# Fitting a nanobody to a YjjG family nucleotidase

A glutamine sits on a target helix between a tyrosine and an isoleucine, with several nanobody side chains gathered around it. It belongs to a noncanonical pyrimidine nucleotidase of the YjjG family from Marispirochaeta aestuarii. Every structure and binding outcome here is computed, not measured.

Target sequence: MKTYELVFIDADDTLFDYRKAEKEALSGAFQSHDISINDEIIKSYGSINKELWRKYEKNEITQEALRTERFRLLFNDLSLTIDHASFSEIYLDFLSNSAVLMENADTICRYLHENYTTVIITNGISKVQRNRFDKSPIRDCFDYLVISEEAGCNKPHIGIFEYAEQITGFSDREKMIIVGDSLTSDIAGGINYGIDTCWLNLHGTDNTKGIQPTYSVSNLLELRNIL

Starting nanobody: EVQLVESGGGLVQPGGSLRLSCTTSTSISSFSRMGWYRQAPGKQRELVASIDDEGDTIYADSMKGRFTISRDNARNTVFLEMNNLTTEDTAVYYCNAFKILGPFRSTVYWGQGTQVTVSS

Folding the sequences together gives this model.
Amino acid sequence: MKTYELVFIDADDTLFDYRKAEKEALSGAFQSHDISINDEIIKSYGSINKELWRKYEKNEITQEALRTERFRLLFNDLSLTIDHASFSEIYLDFLSNSAVLMENADTICRYLHENYTTVIITNGISKVQRNRFDKSPIRDCFDYLVISEEAGCNKPHIGIFEYAEQITGFSDREKMIIVGDSLTSDIAGGINYGIDTCWLNLHGTDNTKGIQPTYSVSNLLELRNIL
Amino acid sequence: EVQLVESGGGLVQPGGSLRLSCTTSTSISSFSRMGWYRQAPGKQRELVASIDDEGDTIYADSMKGRFTISRDNARNTVFLEMNNLTTEDTAVYYCNAFKILGPFRSTVYWGQGTQVTVSS
């Protein structure tokens, strides 16, 4: 029987509703330029942003470049003449003020915090993540916050987990587990680091990536069956 | 305000030794943990060693037995003694330090890095 002492948990699309936060931030930023968003803008941005974060996972783009490049590409697609760097700052401000939780995220965070050392681990922007958690109802339900921008390394690479060891002082990998929604980031990262993994498969997606988690759950509350 | 300055890098032959130093602009007793990372070209930054304010150390598996981390509170300095170096140790070495002021209130400081090159 496995006994865990430390739980890594992802932020976006695991604890925070990133899709809703993203839509709200896009709406706010475009509204500041008197543009109403529509489904085509949302789809185009989503596709661009997903591909750039995939490149970030592969060390093909820096996070600094990513946060403006996505808007350069979007504005080219839309034939808009908006300064993408200044737009990015507006977007990030809206995004950092959004603390929309996934269903039952507060319940599960309190459970994990009461029973384990809990570490948020995210491929994210420090300003966004720190402000979001500070404003959220779960701000007191975690022991540590580990952000790729601050660490200088990101999931799925082992460096961000080694950074977490330094912060926490905890290094017993046999007593660690990571929970996240991303096979290529969270689950691959846990496998690379040598810890158990729990895939949060909220949408019933088939695992076609050849990346095998230790556990899979279909919602956050099912974590209590494992943890 | 808080600055970490690395020194002691340079060119060394395989089998050689170097001692890296990281000096802080403030008392190192104010940091809960300090350590060393390295980053080779085209690779992600990786842990080398760290030491907490009670002297407990963590080493990456590949560094055990060759590298030693230590701290000198009077000098506000953390040292990394590197022995039996190989070309695989060629990287920029970064010092870091953590202040932990409570839940979610941790701050990390990074130095600018010092180059270590192991070449015959």

Numbering runs sequentially along each chain, without an antibody scheme. Each step makes a substitution in the template, meaning the best nanobody so far, and is compared with it.

## Step 1: F104N

The binder's F104, in CDR3, rests against the target's R139 and F142, and its backbone hydrogen-bonds to target R130. Would asparagine hurt binding?

Result: Yes, it is predicted to hurt. The variant has no reliable pose. A small polar amide probably cannot replace the ring's packing.

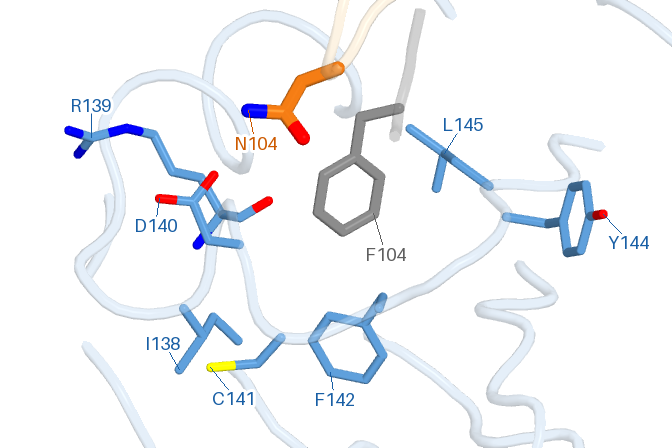
F104N overlaid on the template's pose near target R139 and F142, with the old side chain gray, the new one orange and target residues blue. Throughout, dashed lines are the polar contacts of just the one model drawn; the text follows the consensus of the predictions, so the two can differ.

## Step 2: F98N

Also in CDR3, F98 packs against the target's helical Y163, Q166 and I167. Before ordering F98N, should we expect a cost?

Result: Yes, predicted binding suffers, and the complex cannot be modelled with confidence. Asparagine is probably too polar for the target's tyrosine and isoleucine.

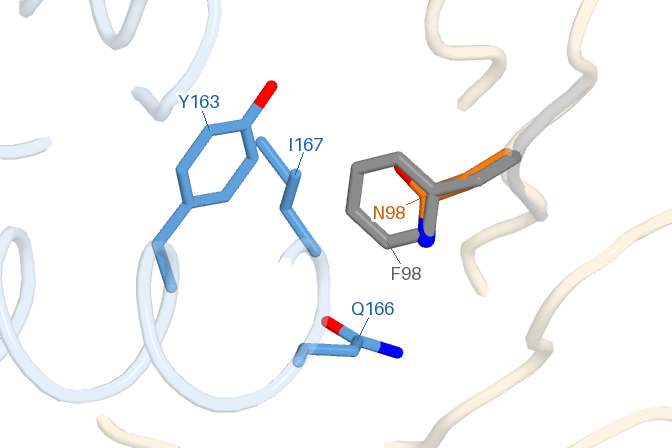
F98N overlaid on the template's pose beside target Y163, Q166 and I167.

## Step 3: P103M

The binder's P103, in CDR3, only grazes target F142 and D143. Is methionine bad news?

Result: Yes, modelled binding falls, and the pose becomes uncertain. Such faint contacts explain little, but proline's rigid ring may hold the loop in shape.

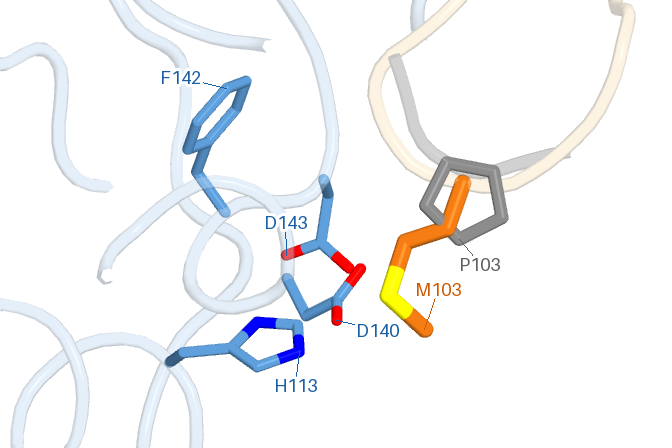
P103M near target F142 and D143.

## Step 4: F98I

F98I puts a branched hydrocarbon where the binder's ring meets target Y163, Q166 and I167. What is the net effect?

Result: A net gain in predicted binding, so F98I enters the template. I98 keeps the contacts with Q166 and I167 but loses Y163, while binder S106 gains a side-chain hydrogen bond to target R130. A more compact side chain that remains hydrophobic may let the surfaces settle together better.

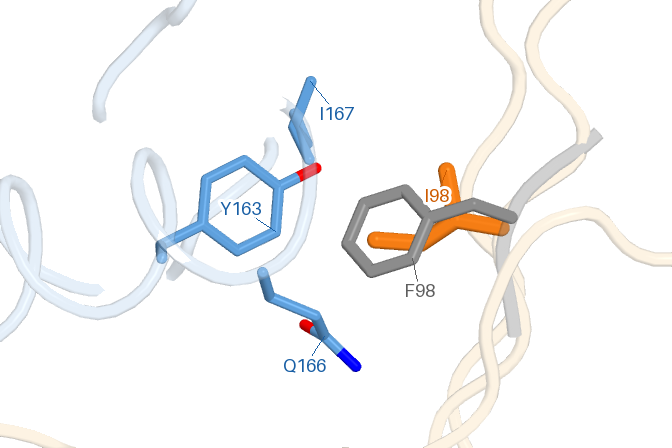
F98I against target Y163, Q166 and I167.

## Step 5: P103R

In this template, P103 leans on the target's D143. With arginine there, is binding preserved, improved or reduced?

Result: Reduced, the prediction says. R103 lies against target D140 instead, without a salt bridge, and binder W110 loses contact with target A151. As with methionine, giving up proline's stiffness may be the cost.

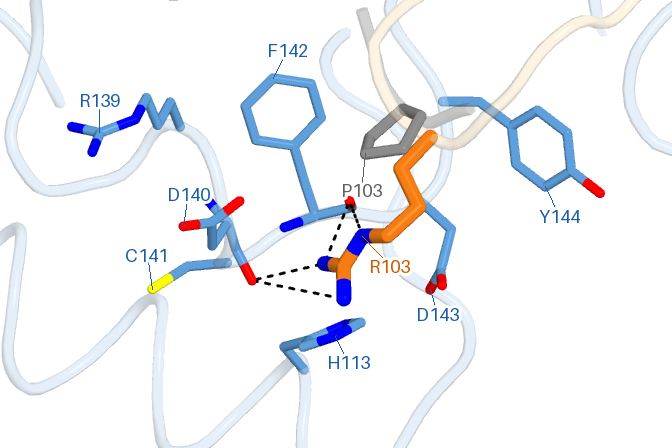
P103R near target D140 and D143.

## Step 6: G35N

G35, in CDR1, has no side chain and just brushes the target's Q166. Is asparagine a good idea or a bad one?

Result: A bad one; predicted binding drops sharply, and no dependable pose emerges. There may be no room for a side chain this large.

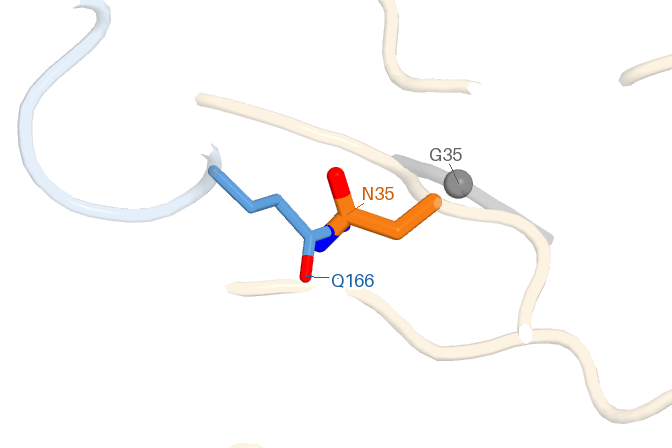
G35N overlaid on the template's pose near target Q166.

## Step 7: S50R

The small S50, in CDR2, sits against target Q166 too. Would arginine weaken binding?

Result: Yes, it is predicted to hurt badly, leaving the binder's placement in doubt. The long, charged side chain probably crowds the target helix.

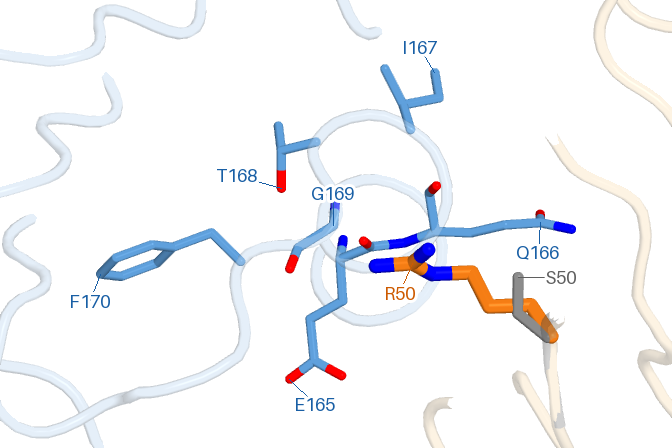
S50R overlaid on the template's pose near target E165, Q166 and G169.

## Step 8: F104Y

F104Y adds a hydroxyl to the binder ring that lies on target R139 and F142. Should we expect to pay for it?

Result: No, it is essentially neutral in the model, and the template stays. Y104 keeps both contacts and the backbone hydrogen bond to target R130. The ring seems to do the work, with the hydroxyl adding nothing.

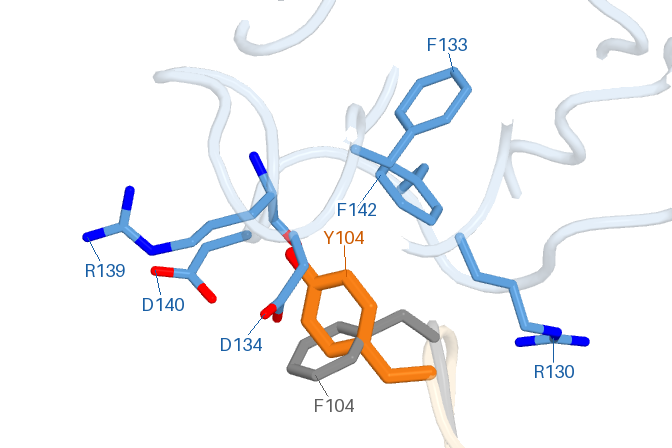
F104Y among target R130, R139 and F142.

## Step 9: I98V

The binder's I98 touches target Q166 and I167, and valine is one carbon shorter. Is that bad news?

Result: Yes, predicted binding suffers greatly, and no pose can be trusted. Valine may leave too little packing in this template, though the loss is large for so small a change.

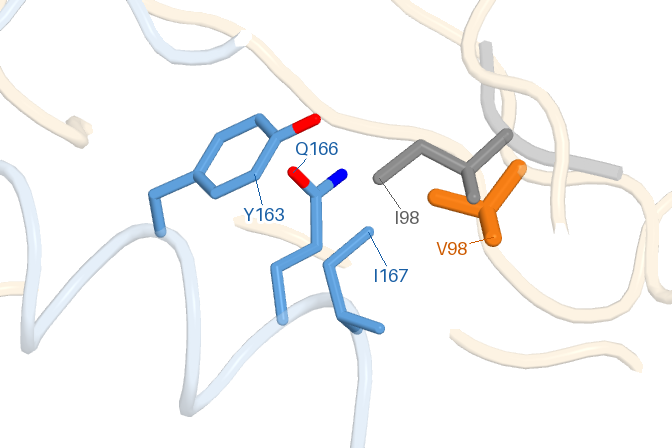
I98V beside target Y163, Q166 and I167.

## Step 10: F104W

F104W offers a double ring where the binder's phenylalanine meets target R139 and F142. What is the net effect?

Result: A large net gain in predicted binding, and F104W joins the template. W104 packs against the target's F133, D134, F142, Y144 and L145. It hydrogen-bonds to the backbone of target R139, while its own backbone bonds to R130 and to the backbone of D143. Binder S106 loses its bond to R130.

Tryptophan probably fills a hollow between helix, loop and strand that the single rings only partly occupy. Its ring NH also supplies a hydrogen-bond donor that phenylalanine lacks.

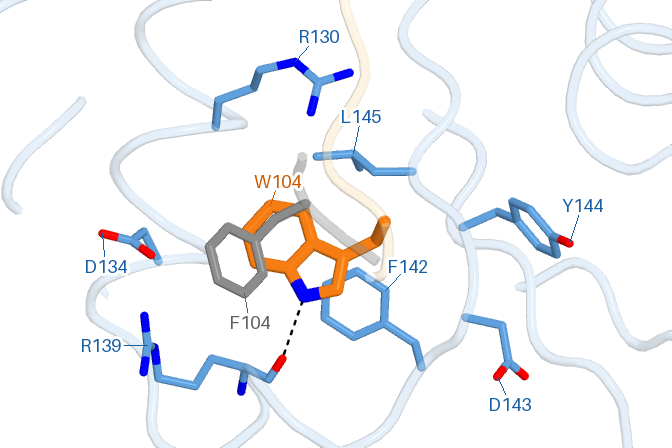
F104W among target R130, D134, R139, F142, Y144 and L145.

## Step 11: R33T

R33, in CDR1, lies against target Q166 and hydrogen-bonds to its backbone. Does threonine preserve, improve or reduce binding?

Result: Predicted binding improves, and R33T is carried forward. T33 still touches Q166 and now hydrogen-bonds to its side chain. Binder I58 gains contact with target E165, I98 reaches Y163, and S106 regains its bond to R130. Removing the bulky arginine may let the whole face sit closer.

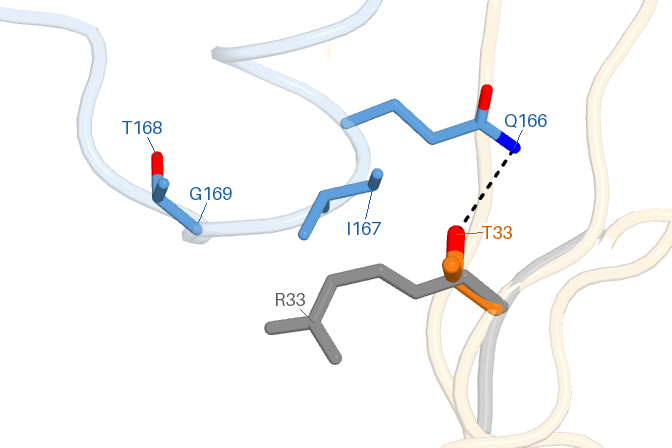
R33T near target Q166 and I167.

## Step 12: I98V

The template now carries W104 and T33, and its I98 touches target Y163, Q166 and I167. Is valine a good idea or a bad one here?

Result: Neither; predicted binding holds steady, and isoleucine stays. V98 touches only I167. Since this substitution is so costly in step 9, the improved contacts elsewhere probably make up for thinner packing here. A substitution's effect can depend on its background.

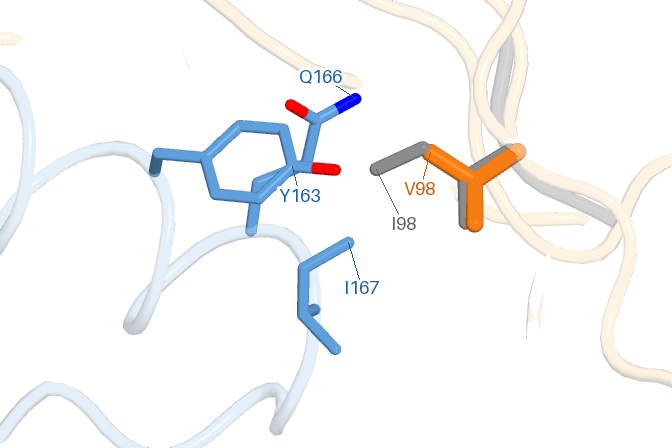
I98V in the updated template, beside target Y163, Q166 and I167.

## Step 13: T33A

The binder's T33 packs against target Q166 and hydrogen-bonds to it. Would alanine, with no hydroxyl, hurt binding?

Result: No, the model shows no real effect, and threonine stays. A33 hardly reaches Q166, but binder S50 takes up a hydrogen bond to it. Binder W104 and S106 lose their bonds to target R130. This suggests that step 11 owes more to removing arginine than to threonine's particular bond.

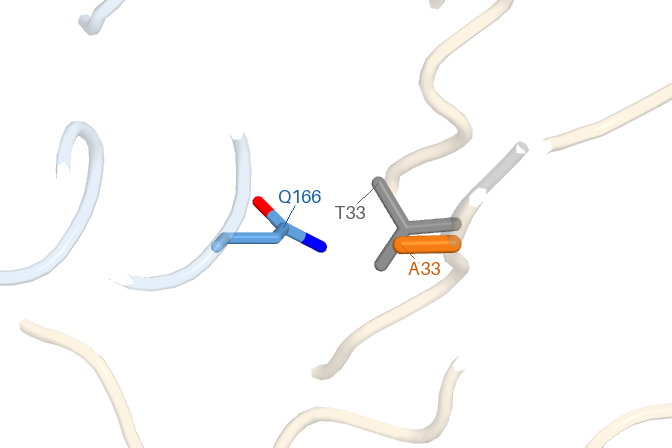
T33A near target Q166.

## Step 14: M34H

M34, in CDR1, makes only glancing contact with target Q166. Should we expect histidine to cost anything?

Result: No, it is predicted to be neutral, and the template is unchanged. H34 is just as marginal a contact. This side chain probably points into the nanobody's own fold.

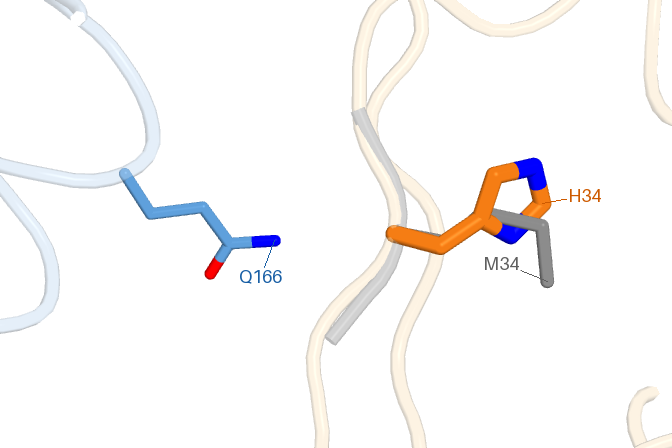
M34H near target Q166.

## Step 15: V108L

V108, in CDR3, nestles against the target's E150 and Y163. Is the longer leucine bad news?

Result: Yes, predicted binding suffers. L108 keeps both contacts, but binder W110 stops packing against target A151 and Y163, and S106 loses its bond to R130. The extra bulk may prop these neighbors away from the target.

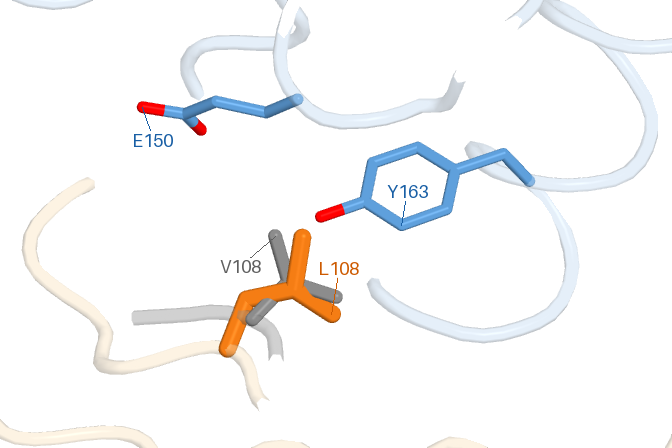
V108L against target E150 and Y163.

## Step 16: K99E

K99, in CDR3, has no lasting contact with the target. What is the net effect of reversing its charge?

Result: No net effect is predicted, so lysine stays. E99 forms no stable contact either, and the charge probably lies too far from the target to matter.

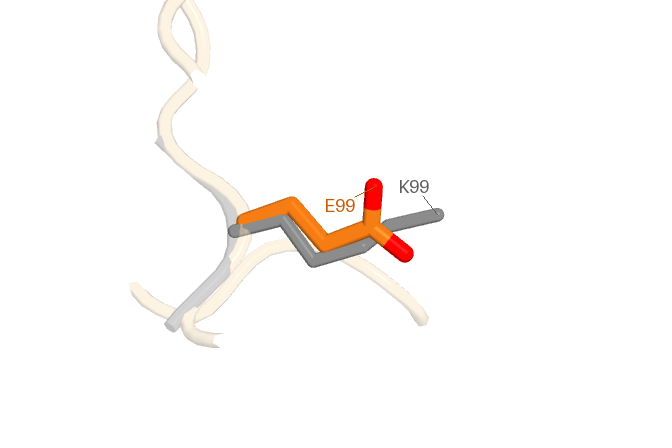
K99E, with no target residue close enough to draw.

## Step 17: M34Q

M34Q places a polar amide where the binder's methionine skims target Q166. Is binding preserved, improved or reduced?

Result: Preserved in the prediction, and methionine stays. Q34 likewise only skims Q166. Together with histidine, this suggests that the position contributes little to the interface.

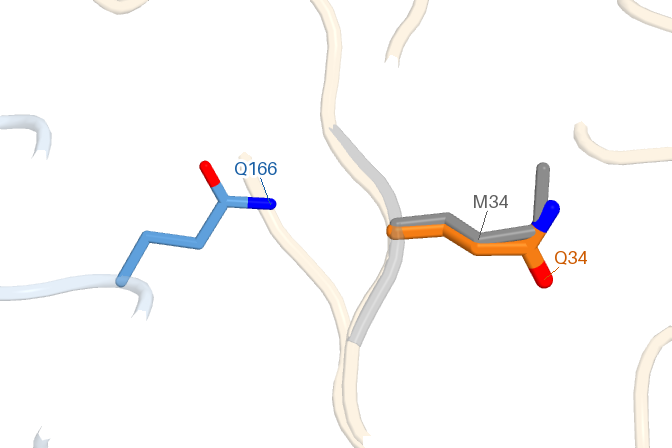
M34Q near target Q166.

## The resulting design

The best design carries R33T, F98I and F104W. It has a confidently modelled interface and is predicted to bind far better than the starting nanobody.

Final nanobody: EVQLVESGGGLVQPGGSLRLSCTTSTSISSFSTMGWYRQAPGKQRELVASIDDEGDTIYADSMKGRFTISRDNARNTVFLEMNNLTTEDTAVYYCNAIKILGPWRSTVYWGQGTQVTVSS

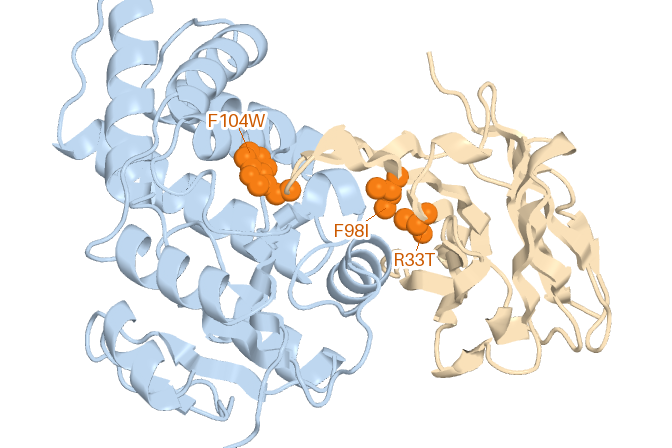
The whole final complex, with the target pale blue, the binder pale orange and the side chains that differ from the start as orange spheres.

## What this target wants

The predictions favor tryptophan at binder position 104, packed among target F133, F142, Y144 and L145 and hydrogen-bonded to the adjoining loop. Phenylalanine and tyrosine do less well, and asparagine loses ground even against phenylalanine. Next door, proline at 103 is preferred to methionine or arginine.

Along the target helix bearing Y163, Q166 and I167, the predictions favor compact side chains. Binder position 98 suits isoleucine, tolerates valine only in the improved template, and disfavors asparagine. Position 33 takes threonine or alanine, and positions 35 and 50 are best left as glycine and serine. Avoid arginine at 33 or 50, asparagine at 35, and leucine in place of V108. Positions 34 and 99 tolerate the substitutions tried.

Other modelled contacts remain untested by substitution. Binder Y37 and N96 hydrogen-bond to target Q166, and binder R105 forms a salt bridge with target D134, though it also lies near the like-charged R139. From the framework, Q44 bonds to target N59 and N154, the L47 backbone bonds to target E162, and W110 packs against target A151 and Y163.